Mutating an antibody against a human U-box domain

The target is the U-box domain of human WD repeat, SAM and U-box domain-containing protein 1: GIPDEFICPITRELMKDPVIASDGYSYEKEAMENWISKKKRTSPMTNLVLPSAVLTPNRTLKMAINRWLETHQK

The starting binder is an antibody Fv: VH: QVQLVQSGAEVKKPGSSVKVSCKASGGTLNDHIVSWVRQAPGQGLEYLGWINVMFDFEKYNEKFKGRVTITADKSTSTAYMELSSLRSEDTAVYYCARDSDSDYSYYPAIYYWGQGTMVTVSS VL: DVVMTQSPLSLPVTLGQPASISCRSSQSLPPVLAEKSLYWFQQRPGQSPRRLIYKISERDSGVPDRFSGSGSGTDFTLKISRVEAEDVGVYYCMQHVNSQLTFGQGTKLEIK

Co-folded model of the target and the binder:
Amino acid sequence: GIPDEFICPITRELMKDPVIASDGYSYEKEAMENWISKKKRTSPMTNLVLPSAVLTPNRTLKMAINRWLETHQK
Amino acid sequence: QVQLVQSGAEVKKPGSSVKVSCKASGGTLNDHIVSWVRQAPGQGLEYLGWINVMFDFEKYNEKFKGRVTITADKSTSTAYMELSSLRSEDTAVYYCARDSDSDYSYYPAIYYWGQGTMVTVSS
Amino acid sequence: DVVMTQSPLSLPVTLGQPASISCRSSQSLPPVLAEKSLYWFQQRPGQSPRRLIYKISERDSGVPDRFSGSGSGTDFTLKISRVEAEDVGVYYCMQHVNSQLTFGQGTKLEIK
Repeated sequence: GIPDEFICPITRELMKDPVIASDGYSYEKEAMENWISKKKRTSPMTNLVLPSAVLTPNRTLKMAINRWLETHQK
Repeated sequence: QVQLVQSGAEVKKPGSSVKVSCKASGGTLNDHIVSWVRQAPGQGLEYLGWINVMFDFEKYNEKFKGRVTITADKSTSTAYMELSSLRSEDTAVYYCARDSDSDYSYYPAIYYWGQGTMVTVSS
Repeated sequence: DVVMTQSPLSLPVTLGQPASISCRSSQSLPPVLAEKSLYWFQQRPGQSPRRLIYKISERDSGVPDRFSGSGSGTDFTLKISRVEAEDVGVYYCMQHVNSQLTFGQGTKLEIK
């Protein structure tokens, strides 16, 4: 099946552009930007206050997802 | 037993807006995906958009380009769909639908359906 | 955009005989994603749609075992092994791709 760590908890889909938030969890970039733009100051996963609003591309996870898709194409 | 109960039928003039409500009984919408689908008289089903209520995250069918707004109120376990700039071709039955408990781990899905809300757009 | 094409659009069937409805997606997906993407719904006259099948072939609770789903790649099929009077209605396939839900045009099943 699809590895759970590749799935965004907000979109419930494979992440295309994963970002890591200050809570240590990865999300689809668009979904987490939406969360922050609605002025939600808490982690979607923990309900605890986020230390910062900074979102960092998770390049390693993106590469892992893309490689997984290539080996499961067709 | 989960039931989705929708607001009553509406008659609207072209250019106006309509807002349809969808309330869960025997369950909740708050940790679920709610989708909106319409059906014009004698026609097939057409997807409008969905909302992940827990995360207040919505997606829309691009065909409607900003005419559709989907929201939810967790305190009443109620979802809403608003369609603006109404045209005669928007005459349809509008359905809300919710995913099942077993659908949580996968793509947004549709399982429970509301009874439908007839929206008639005429001069 | 994904297009779901159903065939036939009108399906008259003799009571007690089998029926088969075809659905083709314009989008090829990896098999593990395609498996989770495809659904079948039934809409009886005057009623809301009802989900019959999810994950290509999994019947929902309360759906008779005369209904079966199959398929892979872009081609999917719903079969009814013996059509009963209560099966009259319109059948829709639906595929979920890239946060979008796309329905086929519908197949109207009638008893002839």

Numbering is sequential along each chain. The prefixes H: and L: mark the binder's heavy and light chains, and unprefixed residues belong to the target. Every structure and binding effect here is computed, not measured.

The site centres on a target loop containing Ile10, Thr11, Arg12 and Glu13. In CDR-H2, H:Phe55 and H:Phe57 lie against Ile10, with salt bridges to Glu30 and Lys38 nearby. CDR-H1 and CDR-H3 meet Arg12, CDR-L3 hydrogen-bonds to Glu13, and CDR-L1 covers both ends of the domain. Each mutant is built on and compared with the reference, the best design so far.

Our model suggests that H:E58F/H:D103R hinders recognition of the target. Phenylalanine cannot keep the salt bridge from H:Glu58 to Lys38. H:Arg103 gains a backbone hydrogen bond to Arg12, apparently too little to compensate.

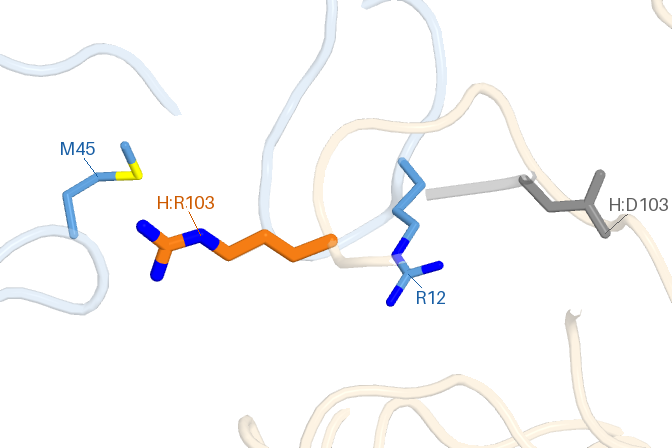
H:D103R near Arg12 and Met45, with the old binder overlaid on the new pose, the old side chain gray, the new orange and target residues blue. Each close-up shows one of several predicted models, with close polar atoms joined by dashes; only those that persist from model to model count as bonds in the text.

The model says H:F55S/H:D56I/H:Y104Q/H:Y107Q greatly weakens the interface. No reliable pose emerges, so we reason from the old contacts. Serine is probably too small to replace H:Phe55 against Pro9, Ile10, Trp35 and Pro44, and isoleucine lacks the charge that pairs H:Asp56 with Lys38.

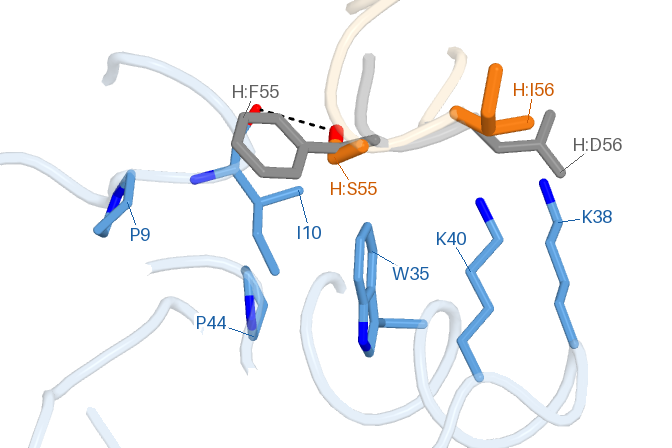
H:F55S/H:D56I with Pro9, Ile10, Trp35, Lys38, Lys40 and Pro44.

The H:F57L/H:K59N substitutions sharply reduce predicted affinity. The mutant's placement is uncertain, but it gives up both the ring lying on Ile10, Thr11, Ala31 and Asn34 and the charge facing Glu30. Either loss could matter.

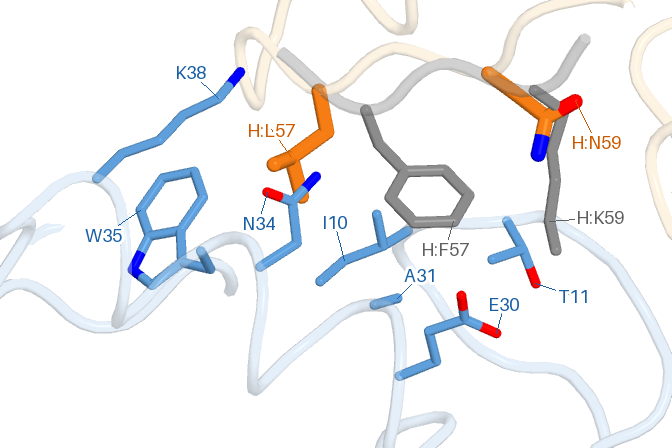
H:F57L/H:K59N with target residues including Ile10, Glu30 and Asn34.

Here H:E58D/H:Y106E lowers predicted binding. The shorter H:Asp58 still reaches Lys38, and H:Glu106 loses only a glancing contact with Arg12, so the contacts offer no clear explanation.

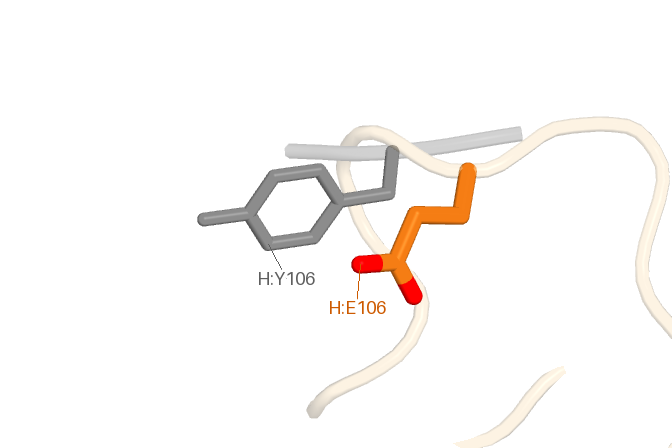
H:Y106E, with no target residue close enough to draw.

For H:Y106P/H:Y107F, the computed verdict is inconsequential. H:Pro106 now rests on Ile7, while H:Phe107 keeps the Glu13 contact and adds Ile2. Extra contacts need not improve a design, and the reference stays.

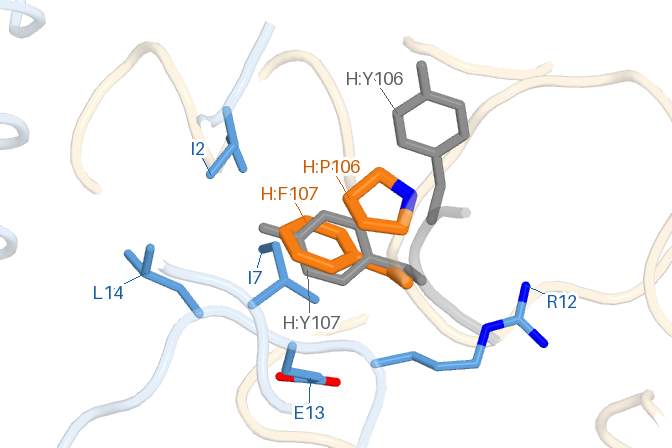
H:Y106P/H:Y107F with Ile2, Ile7, Arg12, Glu13 and Leu14.

Our model suggests that H:D99W/L:S99V impairs recognition. Tryptophan gives up the salt bridge to Arg12, and valine touches Glu13 without serine's hydrogen bonds. Both charged target residues lose a polar partner, which plausibly explains the decline.

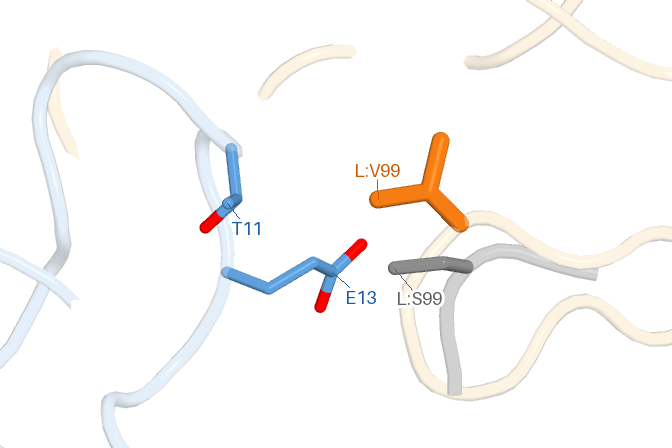
L:S99V beside Thr11 and Glu13.

The model says H:D103Y/H:Y106E/L:P31H/L:V32F weakens the interface. L:Phe32 adds Ile2 and Leu69 to valine's contacts, but L:His31 loses most of proline's packing on Gln73 and Lys74. H:Glu106 also sits near Asp4, where like charges may repel.

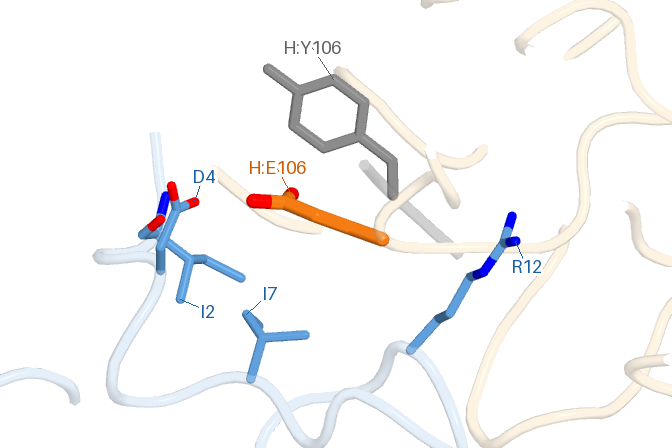
H:Y106E with Ile2, Asp4, Ile7 and Arg12.

The H:N52Y/H:M54I/H:F55D/H:F57Q substitutions greatly reduce predicted affinity, and the complex cannot be modelled with confidence. Both phenylalanines become polar, probably a poor match for the surface around Ile10. The asparagine that hydrogen-bonds to the Ile10 backbone is also gone.

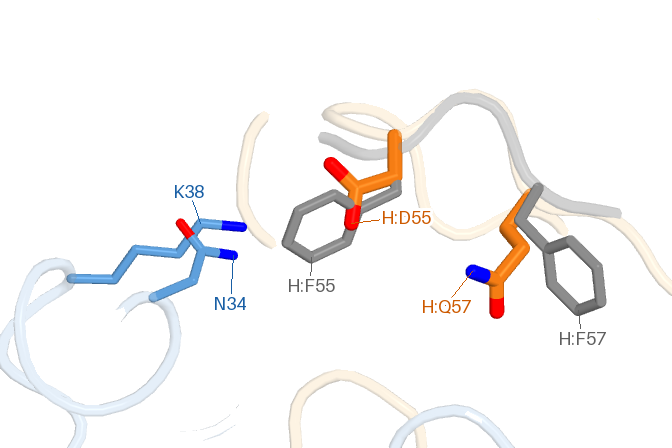
H:F55D/H:F57Q near Asn34 and Lys38, with the old binder overlaid on the new pose.

Here H:F57Y/H:Y106P keeps predicted binding about steady. Tyrosine preserves the ring's contacts and adds a hydrogen bond to Glu30, while H:Pro106 bonds backbone to backbone with Glu13. The site seems to accept either ring, but neither mutation is kept.

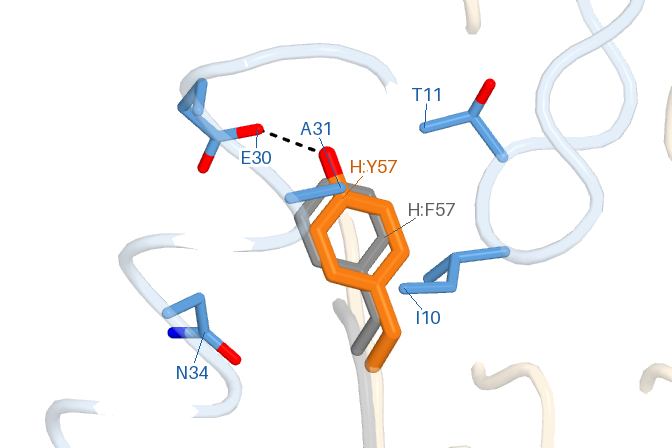
H:F57Y with Ile10, Thr11, Glu30, Ala31 and Asn34.

For H:Y107P/L:K36Y, the computed verdict is strongly beneficial, and this mutant becomes the reference. L:Tyr36 contacts Ile2 as lysine does, but a ring may suit that hydrophobic residue better than a charged chain. H:Pro107 trades packing on Glu13 for light contact with Arg12 and Glu13, while H:Pro108 settles on Arg12 and H:Trp50 on Thr11. Proline may reshape the loop, though we cannot divide the credit between the mutations.

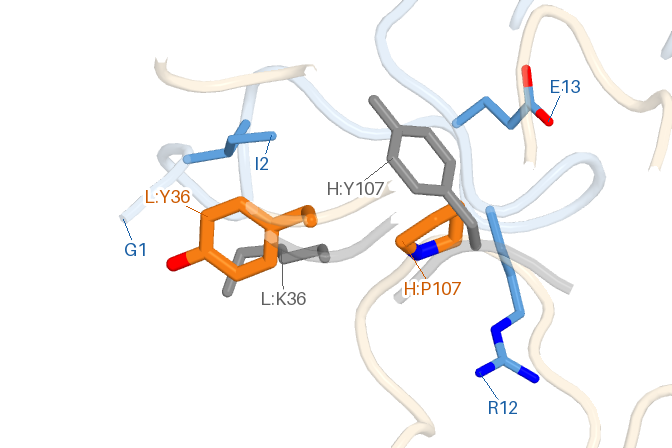
H:Y107P/L:K36Y with Gly1, Ile2, Arg12 and Glu13.

Our model suggests that H:I33F/L:P30D hardly affects recognition. H:Phe33 lies against Thr11 and Arg12, where isoleucine only grazes Arg12, and L:Asp30 contacts Leu69 instead of Gln73. Lost packing elsewhere, including H:Phe55 on Pro9, may offset any gain. The reference is unchanged.

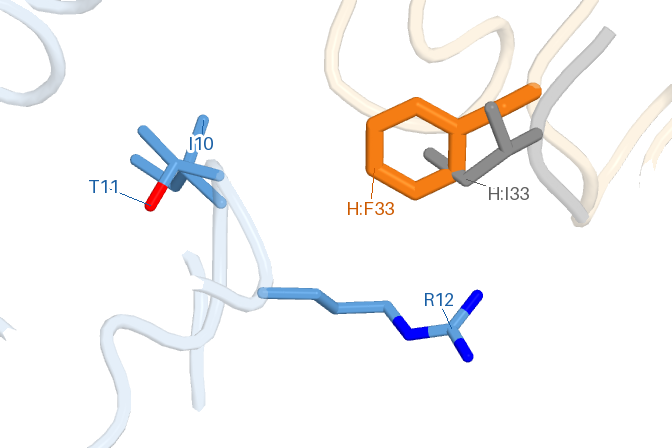
H:I33F beside Ile10, Thr11 and Arg12.

The model says H:I33F/H:P108N/L:E58N/L:H96Y slightly strengthens the interface, and all four mutations enter the reference. H:Phe33 again covers Arg12, and L:Tyr96 keeps histidine's hydrogen bond to Glu13 while adding packing. Neither new asparagine holds a steady contact, so the rings are the likelier contributors.

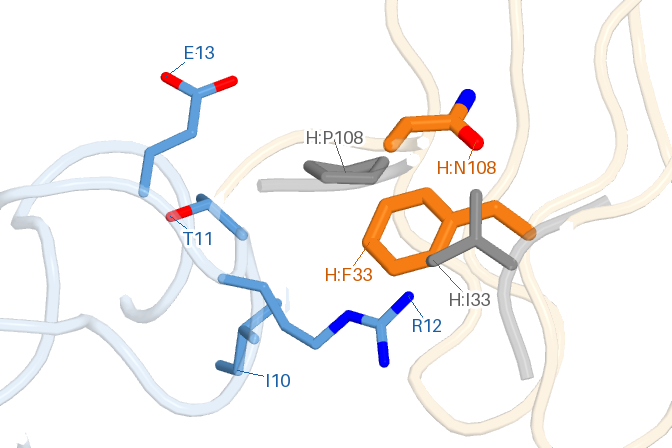
H:I33F/H:P108N with Ile10, Thr11, Arg12 and Glu13.

The H:F33H/H:F55Y/H:Y104D/L:P31R substitutions reduce predicted affinity. H:His33, H:Tyr55 and L:Arg31 all add hydrogen bonds to the target backbone. However, H:Tyr106 loses its packing on Ile2 and Glu13, and L:Ser99 its backbone bond to Glu13. The new bonds may not repay these losses and the cost of taking polar groups out of water.

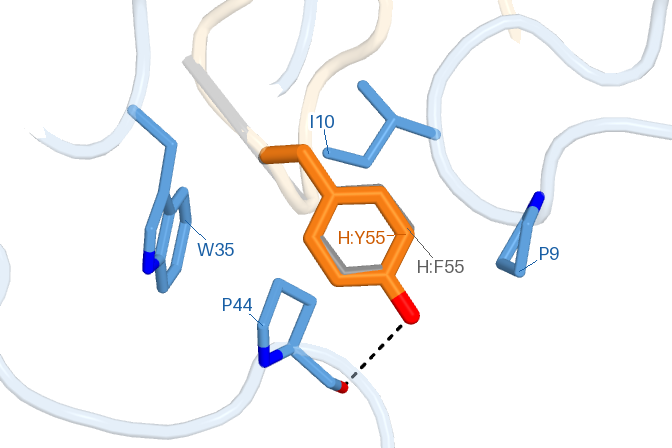
H:F55Y with Pro9, Ile10, Trp35 and Pro44.

Here H:Y104Q/L:V32M/L:Y36F/L:S99R lowers predicted binding severely. L:Arg99 forms salt bridges with Glu13, Glu28 and Glu30, but sacrifices serine's hydrogen bonds. L:Phe36 stays on Ile2, whereas L:Met32 loosens valine's contact with Trp68 and His72, and L:Leu33 leaves Leu14. Charge pairing apparently cannot make up for the poorer fit.

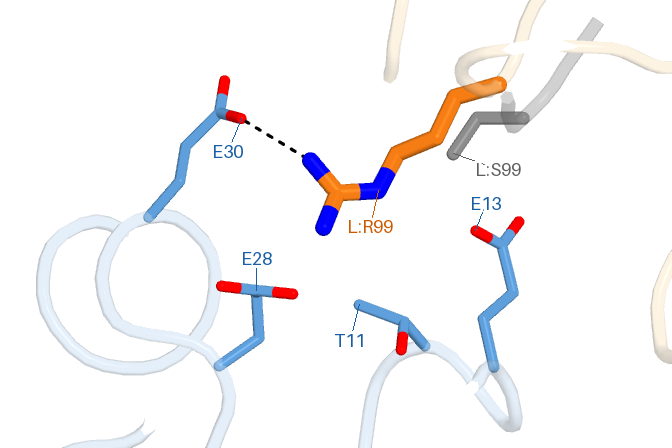
L:S99R with Thr11, Glu13, Glu28 and Glu30.

For H:K59R/L:P31I, the computed verdict is detrimental. Arginine keeps the Glu30 salt bridge, and isoleucine keeps Gln73 while adding Lys74. The cost may be indirect, since L:Tyr36 comes away from Ile2 and H:Tyr106 from Glu13.

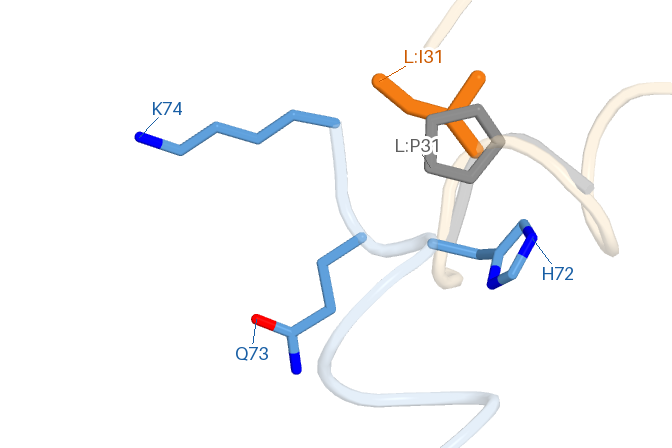
L:P31I beside His72, Gln73 and Lys74.

Our model suggests that H:Y104D/H:Y106P slightly enhances recognition, and both mutations are kept. H:Asp104 makes a backbone hydrogen bond to Arg12, which tyrosine only brushes. H:Pro106 gives up most of the packing on Ile2, Ile7 and Glu13, but H:Ser105 now meets Ile7 and Arg12, and H:Ser102 gains a backbone bond to Arg12. Both mutations also occur in mutants that bring no gain, so the benefit probably depends on the surrounding sequence.

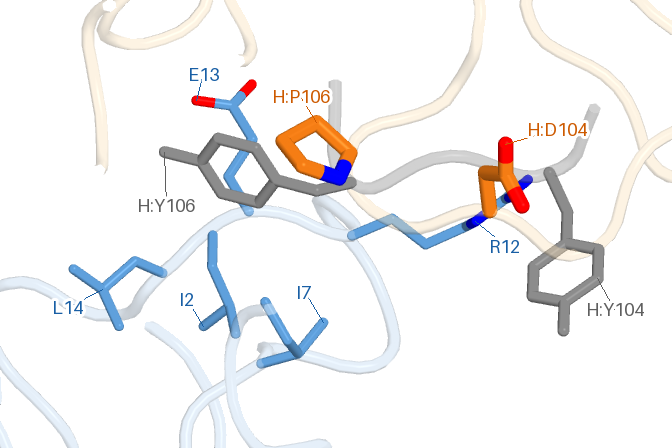
H:Y104D/H:Y106P with Ile2, Ile7, Arg12, Glu13 and Leu14.

This last mutant is the best overall, with a confidently modelled interface and far better predicted binding than the start. It carries H:I33F/H:Y104D/H:Y106P/H:Y107P/H:P108N and L:K36Y/L:E58N/L:H96Y.

Its sequence is: VH: QVQLVQSGAEVKKPGSSVKVSCKASGGTLNDHFVSWVRQAPGQGLEYLGWINVMFDFEKYNEKFKGRVTITADKSTSTAYMELSSLRSEDTAVYYCARDSDSDDSPPNAIYYWGQGTMVTVSS VL: DVVMTQSPLSLPVTLGQPASISCRSSQSLPPVLAEYSLYWFQQRPGQSPRRLIYKISNRDSGVPDRFSGSGSGTDFTLKISRVEAEDVGVYYCMQYVNSQLTFGQGTKLEIK

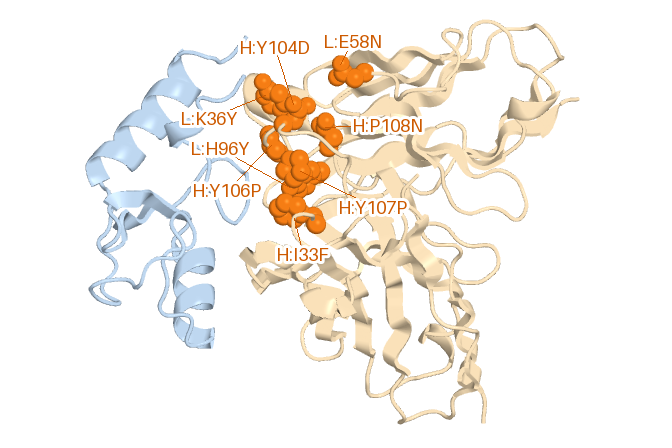
The final complex, with the target pale blue, the binder pale orange and side chains that differ from the start as orange spheres.

What does this target want? Since every mutant combines mutations, lessons about single positions are inferences. The predictions favor aromatic rings around Ile10, as in H:Phe55 and H:Phe57, with H:Asn52 bonding to its backbone. Around this core they favor complementary charges: H:Asp56 and H:Glu58 for Lys38, H:Lys59 for Glu30, and H:Asp99 for Arg12. Arg12 also takes packing from H:Phe33 and backbone bonds from CDR-H3, while Glu13 is suited by the neutral hydrogen-bond donors L:Tyr96 and L:Ser99. The largest predicted gain pairs H:Pro107 with L:Tyr36 against Ile2.

The predictions disfavor mutants that remove the CDR-H2 rings, put glutamate at H:106, replace L:Ser99 with valine or arginine, or disturb L:Pro31 and L:Val32 at the target's C-terminal end. New hydrogen bonds and salt bridges seem a poor trade when they cost existing packing.